# Sequence changes in a minibinder against a DUF6306 domain-containing protein

The target was a DUF6306 domain-containing protein from Pseudomonadales.

Target sequence: MTTPQSPLNTPEGQAQLLQDLLSAERAGAKVAGESLQQPCTPEQRQLLEQVRQGEIESCKLLLNCLQHLGLEPNKDTGAFYGKAMAIESLDERLPFIDRGQQWVIRKLREYLPGCQDPLLRSELQRMLLIHEENSAASHA

Starting binder sequence: MSVVAEAIRLLLEKERGESSPIADDYFYLFFIALDREERRRLRAFLSRRPRARAIFERIIREQ

Predicted complex (target, then binder):
């Protein structure tokens, strides 16, 4: 019996999602680290530190998922990096970073209901929580 | 533990031959996420440690 699946729930779609998320989170981690090299208000610094830690943890979760599936992680830093760093003002860059966080939240919410692999589900639910908390912090 | 402290720990593990298969990816992740002070600290650590510097340069070259 063949059960229709969304493109994200096939092995090929699952792999592509994990690799796209990894390249995006790698870009996010780099953006946060480089943003901290600019003058920051205490509030901006606190938010950027929290985002940086969330991006780093998310990359680690994705690397664990890829290792679990026997897949080689890509070496790509996603296009988000160049776009975010082209925004010179942190006041404008931080909302742009949050739009990237929202993109990740949407992808994870779309994927997780059909995810049947317990390790992937556990790691990606943790990643989702991280992004939800960081996006909430961006609006506080 | 700070991001740069994690990066340094991984280099020391590699010098001792104790690294896991995924450690290069973790090191690169920590490296790209460093702030200015952390980059300065990593540079200082590497300045007098040729084995650690060679490992660092290999990882960066391979990424």
């Amino acid at each position: 019996m063949t059960t229709p699946q969304s493109p994200l729930n096939t092995p090929e779609g699952q792999a592509q999602l994990l690799q796209d998320l990894l390249s995006a989170e790698r870009a996010g981690a780099k953006v946060a680290g480089e943003s901290l090299q600019q003058p920051c208000t205490p509030e901006q610094r606190q938010l950027l530190e929290q985002v940086r830690q969330g991006e780093i943890e998310s990359c680690k979760l994705l690397l664990n998922c890829l290792q679990h599936l026997g897949l080689e992680p890509n070496k790509d830093t996603g296009a988000f990096y160049g776009k975010a760093m082209a925004i010179e003002s942190l006041d404008e860059r931080l909302p742009f970073i949050d739009r990237g966080q929202q993109w990740v939240i949407r992808k994870l919410r779309e994927y997780l209901p059909g995810c049947q692999d317990p390790l992937l589900r556990s790691e990606l639910q943790r990643m989702l929580l991280i992004h939800e908390e960081n996006s909430a912090a961006s609006h506080a | 533990m700070s991001v740069v402290a994690e990066a340094i720990r991984l280099l020391l593990e590699k010098e001792r031959g104790e690294s896991s298969p995924i450690a290069d990816d973790y090191f690169y992740l920590f490296f790209i996420a460093l702030d200015r002070e952390e980059r300065r600290r990593l540079r200082a650590f590497l300045s007098r440690r040729p084995r650690a510097r060679a490992i660092f340069e290999r990882i960066i070259r391979e990424q």

All structures and mutation effects were inferred from computational predictions of the interface, and none was measured.

## 1. p.Asp25Gln + p.Leu29Asp

With p.Asp25Gln + p.Leu29Asp in its second helix, the binder was expected to be weaker than the starting design. Gln25 still lay against target Leu63. Binder Leu29 had covered target Ile56, Cys59 and Lys60, whereas Asp29 kept only Cys59 and formed a salt bridge with target Arg26. A charge probably suited this largely nonpolar patch poorly, although the mutations were not tested separately.

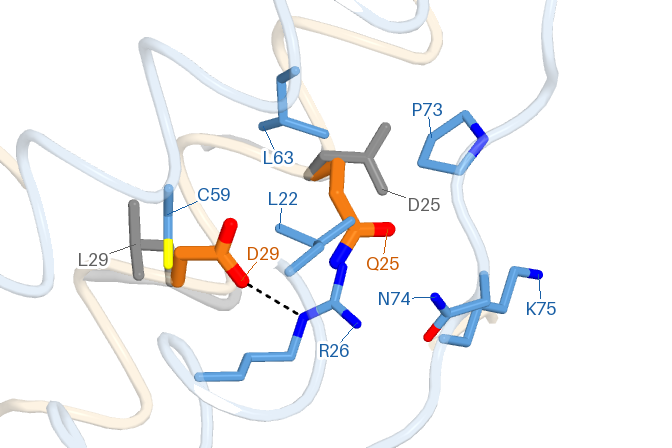
Close-up of p.Asp25Gln + p.Leu29Asp with target Arg26, Cys59 and Leu63, showing old side chains in gray, new ones in orange and target residues in blue. Only one of the repeated predictions is pictured each time, with dashes for its possible hydrogen bonds; the text goes by what most predictions agree on, which may be fewer bonds.

## 2. p.Glu38Val

The p.Glu38Val design was expected to be a much weaker binder than the starting design. Glu38, in the binder's third helix, had formed a salt bridge with target Arg52. Valine could not supply that charge, a likely reason why no reliable complex was predicted.

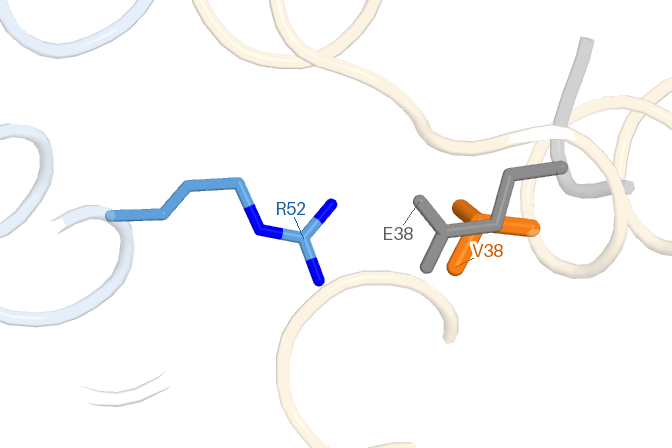
Close-up of p.Glu38Val with target Arg52.

## 3. p.Tyr26Phe + p.Arg39Lys

Together, p.Tyr26Phe + p.Arg39Lys gave a much weaker predicted binder, with no dependable placement on the target. Binder Tyr26 had rested on target Lys60 and Leu63 and hydrogen-bonded to Asn64, while binder Arg39 had only grazed target Gln37. Both mutations were conservative, and these contacts did not establish why the loss was so large.

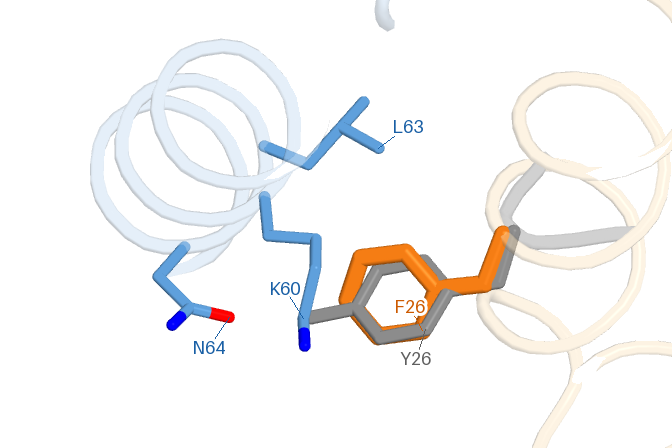
Close-up of p.Tyr26Phe with target Lys60, Leu63 and Asn64.

## 4. p.Ala33Leu

A much weaker binder was expected from p.Ala33Leu. Ala33, in the binder's second helix, had nestled against target Ala29, Arg52 and Ile56, with a backbone hydrogen bond to Arg52. The mutant could not be positioned with confidence, suggesting that this close approach left little room beyond a methyl group.

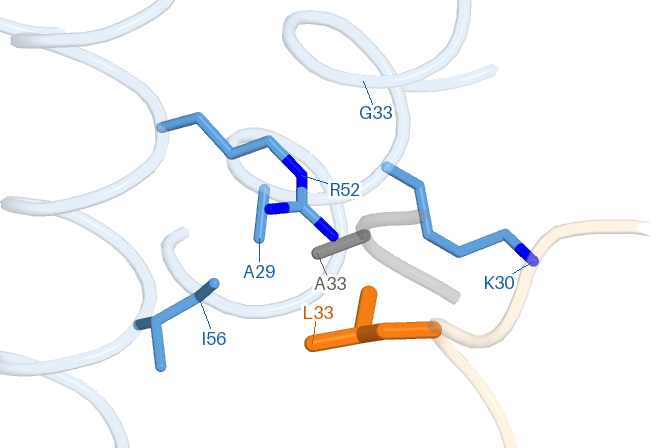
Close-up of p.Ala33Leu with target Ala29, Gly33, Arg52 and Ile56.

## 5. p.Ile32Trp

The p.Ile32Trp mutation was expected to make the binder much weaker. Binder Ile32 had leaned on target Arg26 and Lys30, whose long side chains offer nonpolar surface beneath their charged tips. Tryptophan may have fitted that surface poorly, as no convincing bound arrangement emerged.

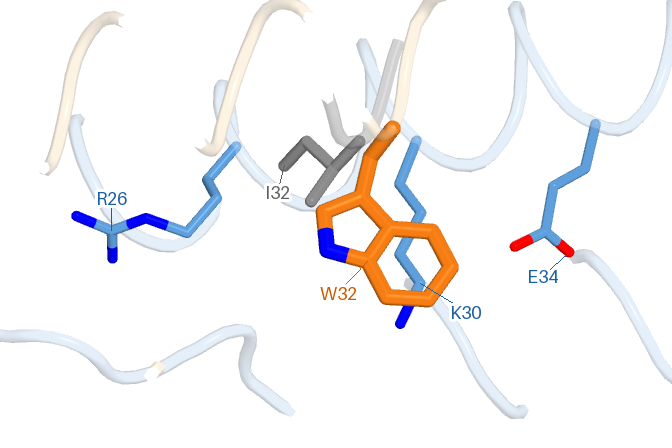
Close-up of p.Ile32Trp with target Arg26, Lys30 and Glu34.

## 6. p.Glu62Ser

With p.Glu62Ser, the binder was expected to be about as strong as before. Both residues, in its fourth helix, only brushed target Lys75, so the charge apparently contributed little. The starting design remained the best design so far.

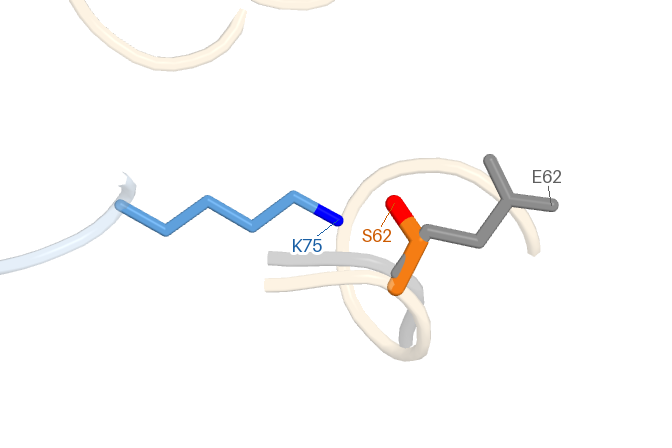
Close-up of p.Glu62Ser with target Lys75.

## 7. p.Ile32Leu

The design carrying p.Ile32Leu was expected to be a much weaker binder, and its position on the target was uncertain. Leucine matches isoleucine in size and is similarly hydrophobic, but branches farther from the backbone. Taken with the tryptophan result, this suggested that packing against target Arg26 and Lys30 depended on side-chain shape.

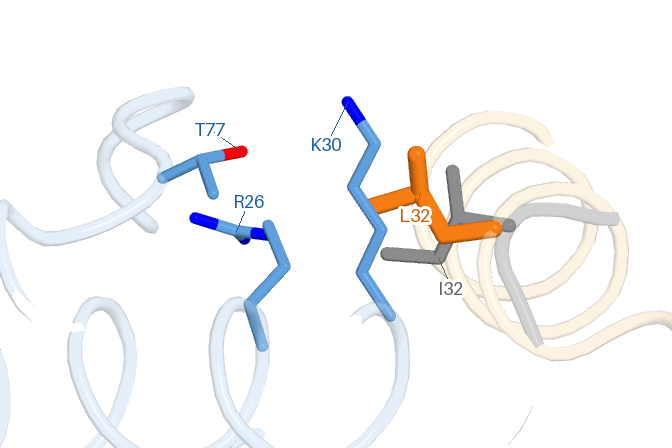
Close-up of p.Ile32Leu with target Arg26, Lys30 and Thr77.

## 8. p.Leu29Pro

Introducing p.Leu29Pro gave a much weaker predicted binder, for which no trustworthy complex was obtained. Proline lacks a backbone amide hydrogen and tends to distort helices. It probably disturbed the binder's second helix where Leu29 had met target Ile56, Cys59 and Lys60.

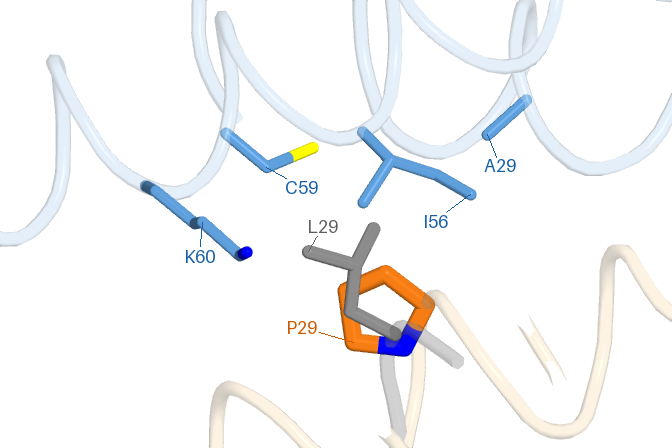
Close-up of p.Leu29Pro with target Ile56, Cys59 and Lys60.

## 9. p.Leu29Phe + p.Leu34Glu

The combination p.Leu29Phe + p.Leu34Glu was expected to yield a much weaker binder. It put an aromatic ring at the position facing target Ile56 and Cys59, and a charge on the loop residue whose backbone had hydrogen-bonded to target Gln37. The binding mode was unresolved, and either mutation could have been responsible.

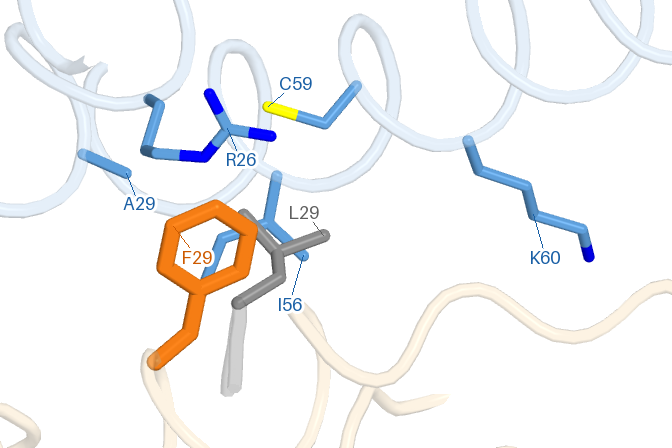
Close-up of p.Leu29Phe with target Arg26, Ile56, Cys59 and Lys60.

## 10. p.Glu38Thr

For p.Glu38Thr, the expectation was a much weaker binder. Threonine is polar but short and uncharged, so it could not reproduce the salt bridge to target Arg52. As with valine, the complex was not reliably modelled, which pointed to a need for glutamate's charge and reach.

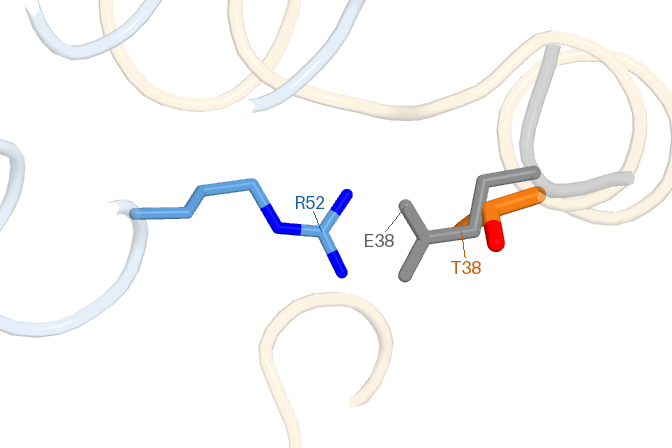
Close-up of p.Glu38Thr with target Arg52.

## 11. p.Asp35Thr

The p.Asp35Thr design was expected to be a much stronger binder. Asp35, in the loop between the binder's second and third helices, had sat near the likewise negative target Glu49. Neutral Thr35 packed against target Gln37, and binder Arg36 gained a backbone hydrogen bond to the same residue. Relief of repulsion plausibly outweighed the packing that the second helix lost with target Lys30, Ile56 and Lys60. This became the best design so far and the basis for the next design.

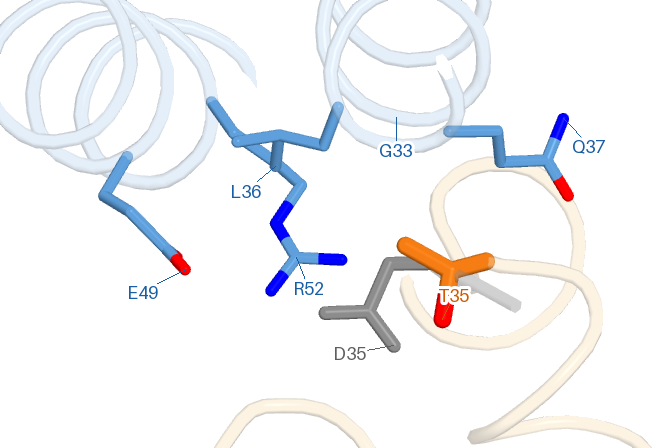
Close-up of p.Asp35Thr with target Gln37, Glu49 and Arg52.

## 12. p.Phe30Lys + p.Ala33Tyr

Adding p.Phe30Lys + p.Ala33Tyr was expected to produce a much weaker binder than the best design so far. Binder Phe30 and Ala33 had both touched target Ile56, and the mutant had no well-defined docking position. Crowding by Tyr33 would agree with the leucine result at that site, but replacing the nonpolar Phe30 with a charge may also have contributed.

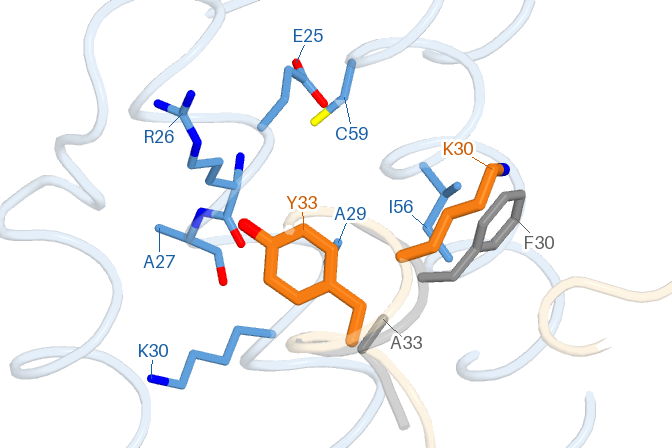
Close-up of p.Phe30Lys + p.Ala33Tyr with target Arg26, Ala29, Lys30 and Ile56.

## 13. p.Ile22Ala

A weaker binder was expected with p.Ile22Ala. Ile22, in the loop before the binder's second helix, had packed against target Leu63 and Gln67, whereas alanine scarcely reached Gln67. Binder Thr35 gained contact with target Leu36, but this apparently did not offset the lost hydrophobic surface.

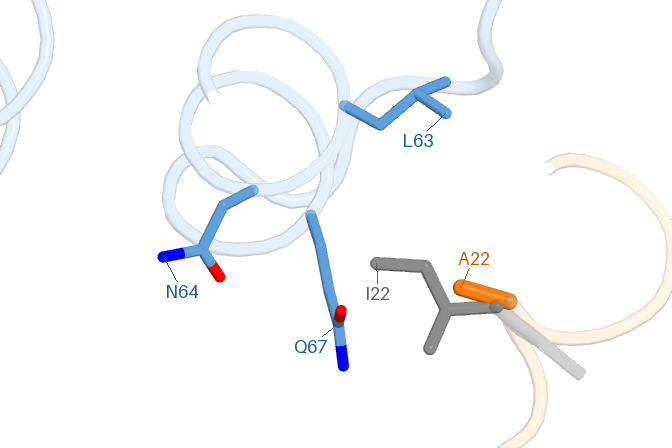
Close-up of p.Ile22Ala with target Leu63, Asn64 and Gln67.

## 14. p.Ile22Phe

With p.Ile22Phe, the design was expected to be a stronger binder. The ring kept target Leu63 and Gln67 and extended to Leu66 and Pro73, probably covering this nonpolar patch more fully. Elsewhere, binder Glu6 gained a salt bridge to target Lys60 and binder Pro21 met target Gln67, while losses included the hydrogen bond from binder Tyr26 to target Asn64. Phe22 joined Thr35 in the best design so far.

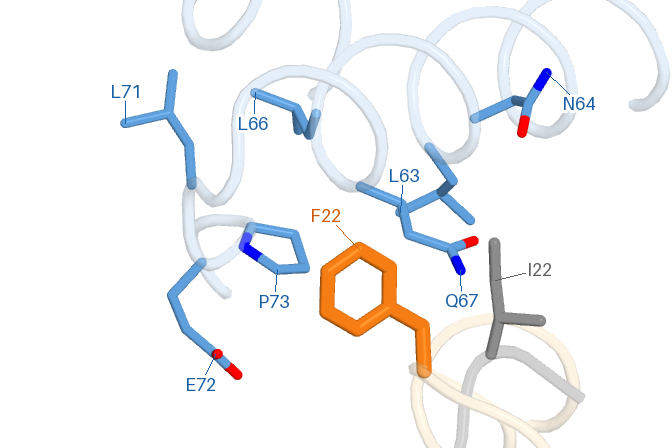
Close-up of p.Ile22Phe with target Leu63, Leu66, Gln67 and Pro73.

## 15. p.Leu29Trp

The p.Leu29Trp mutation gave a much weaker predicted binder. Leu29 had lain on target Ile56 and Cys59, but Trp29 contacted target Arg26 and Thr77 instead, as though too large for the original site. Binder Asp25 traded packing on target Leu63 for a salt bridge with Arg26, and binder Val3 and Glu6 lost their respective contacts with target Ile56 and Lys60.

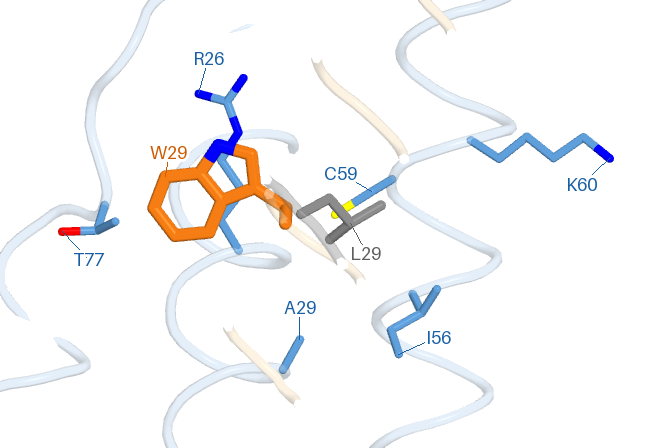
Close-up of p.Leu29Trp with target Arg26, Ile56, Cys59 and Thr77.

## 16. p.Glu6Arg

The p.Glu6Arg design was expected to be neither a stronger nor a weaker binder, and was not kept. In the binder's first helix, a salt bridge to target Lys60 gave way to a hydrogen bond with target Gln53, and nearby packing shifted. The salt bridge therefore seemed replaceable.

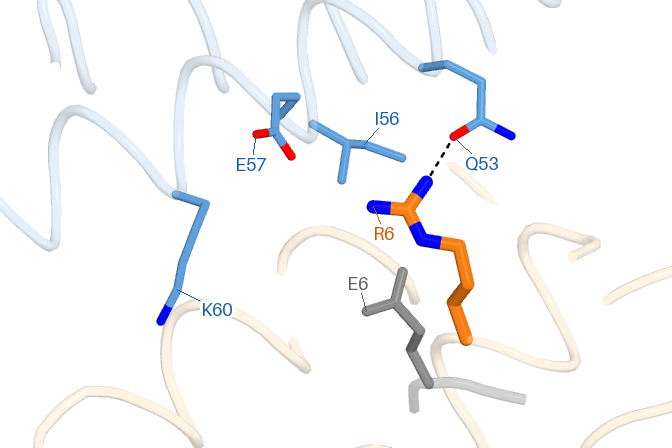
Close-up of p.Glu6Arg with target Gln53, Glu57 and Lys60.

## 17. p.Tyr26Leu + p.Leu29Val

A stronger binder was expected from p.Tyr26Leu + p.Leu29Val. The smaller side chains kept their partners: Leu26 lay on target Lys60 and Leu63, and Val29 on target Ile56 and Cys59. Binder Phe22, Ala33 and Thr35 gained contact with target Glu72, Arg52 and Gln37, respectively, while losses included the salt bridge from binder Glu6. Reduced bulk may have let the second helix seat better, though neither mutation could be credited alone. Both were retained in the best design so far.

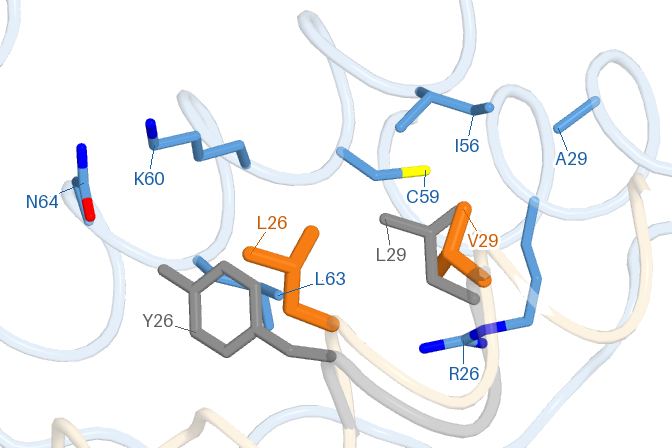
Close-up of p.Tyr26Leu + p.Leu29Val with target Ile56, Cys59, Lys60 and Leu63.

## 18. p.Gln63Phe

With p.Gln63Phe, a binder of similar strength was expected, so the mutation was not carried forward. The binder's terminal glutamine had made only glancing contact with target Lys75, and phenylalanine packed against it. Extra contact from a probably mobile chain end seemed to add little.

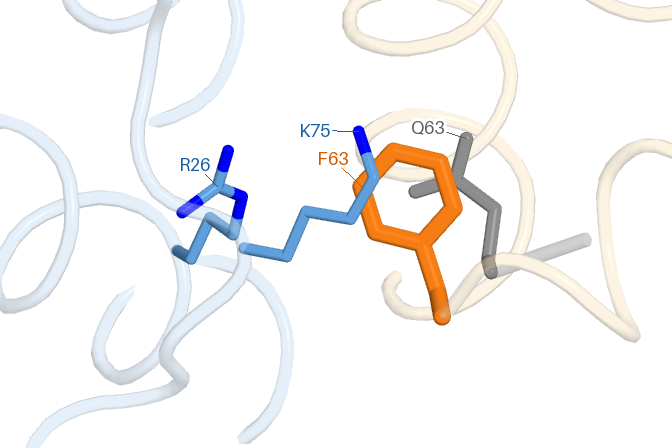
Close-up of p.Gln63Phe with target Arg26 and Lys75.

## 19. p.Ser20Glu

The p.Ser20Glu mutation left the binder's expected strength essentially unchanged and was not adopted. Neither serine nor glutamate at this loop position contacted the target consistently, so the added charge had no evident partner.

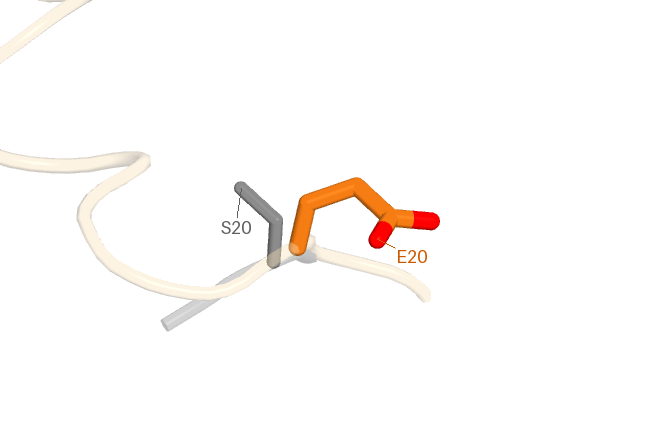
Close-up of p.Ser20Glu, with no target residue near enough to be drawn.

## Final design and target preferences

The best design overall was design 17, carrying p.Ile22Phe + p.Tyr26Leu + p.Leu29Val + p.Asp35Thr. Its interface was modelled with confidence, and it was expected to be a much stronger binder than the starting design.

Final binder sequence: MSVVAEAIRLLLEKERGESSPFADDLFYVFFIALTREERRRLRAFLSRRPRARAIFERIIREQ

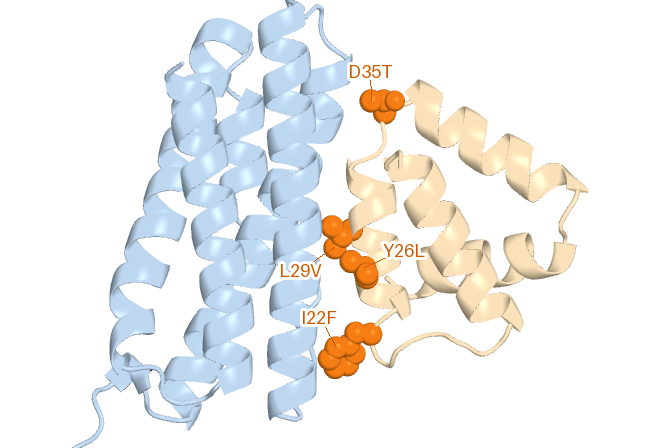
The whole final complex, with the target in pale blue, the binder in pale orange and side chains differing from the start as orange spheres.

The predictions favored a closely fitting, nonpolar face on the binder's second helix. Leu26 and Val29, tested only as a pair, suited the target surface formed by Ile56, Cys59, Lys60 and Leu63. Binder position 33 appeared to need a small residue against target Ala29, Arg52 and Ile56, and position 32 preferred isoleucine against target Arg26 and Lys30. Extra bulk was favored at binder position 22, where phenylalanine spanned target Leu63, Leu66, Gln67 and Pro73.

Preferences for charge were local. The predictions favored binder Glu38 opposite target Arg52, but neutral Thr35 beside target Gln37, where aspartate had come close to Glu49. The mutations tried at binder positions 6, 20, 62 and 63 made little difference. The predictions argued against tryptophan, proline and probably aspartate at binder position 29, enlarging Ala33, reshaping Ile32, shrinking residue 22, restoring the negative charge at position 35, and removing it from position 38.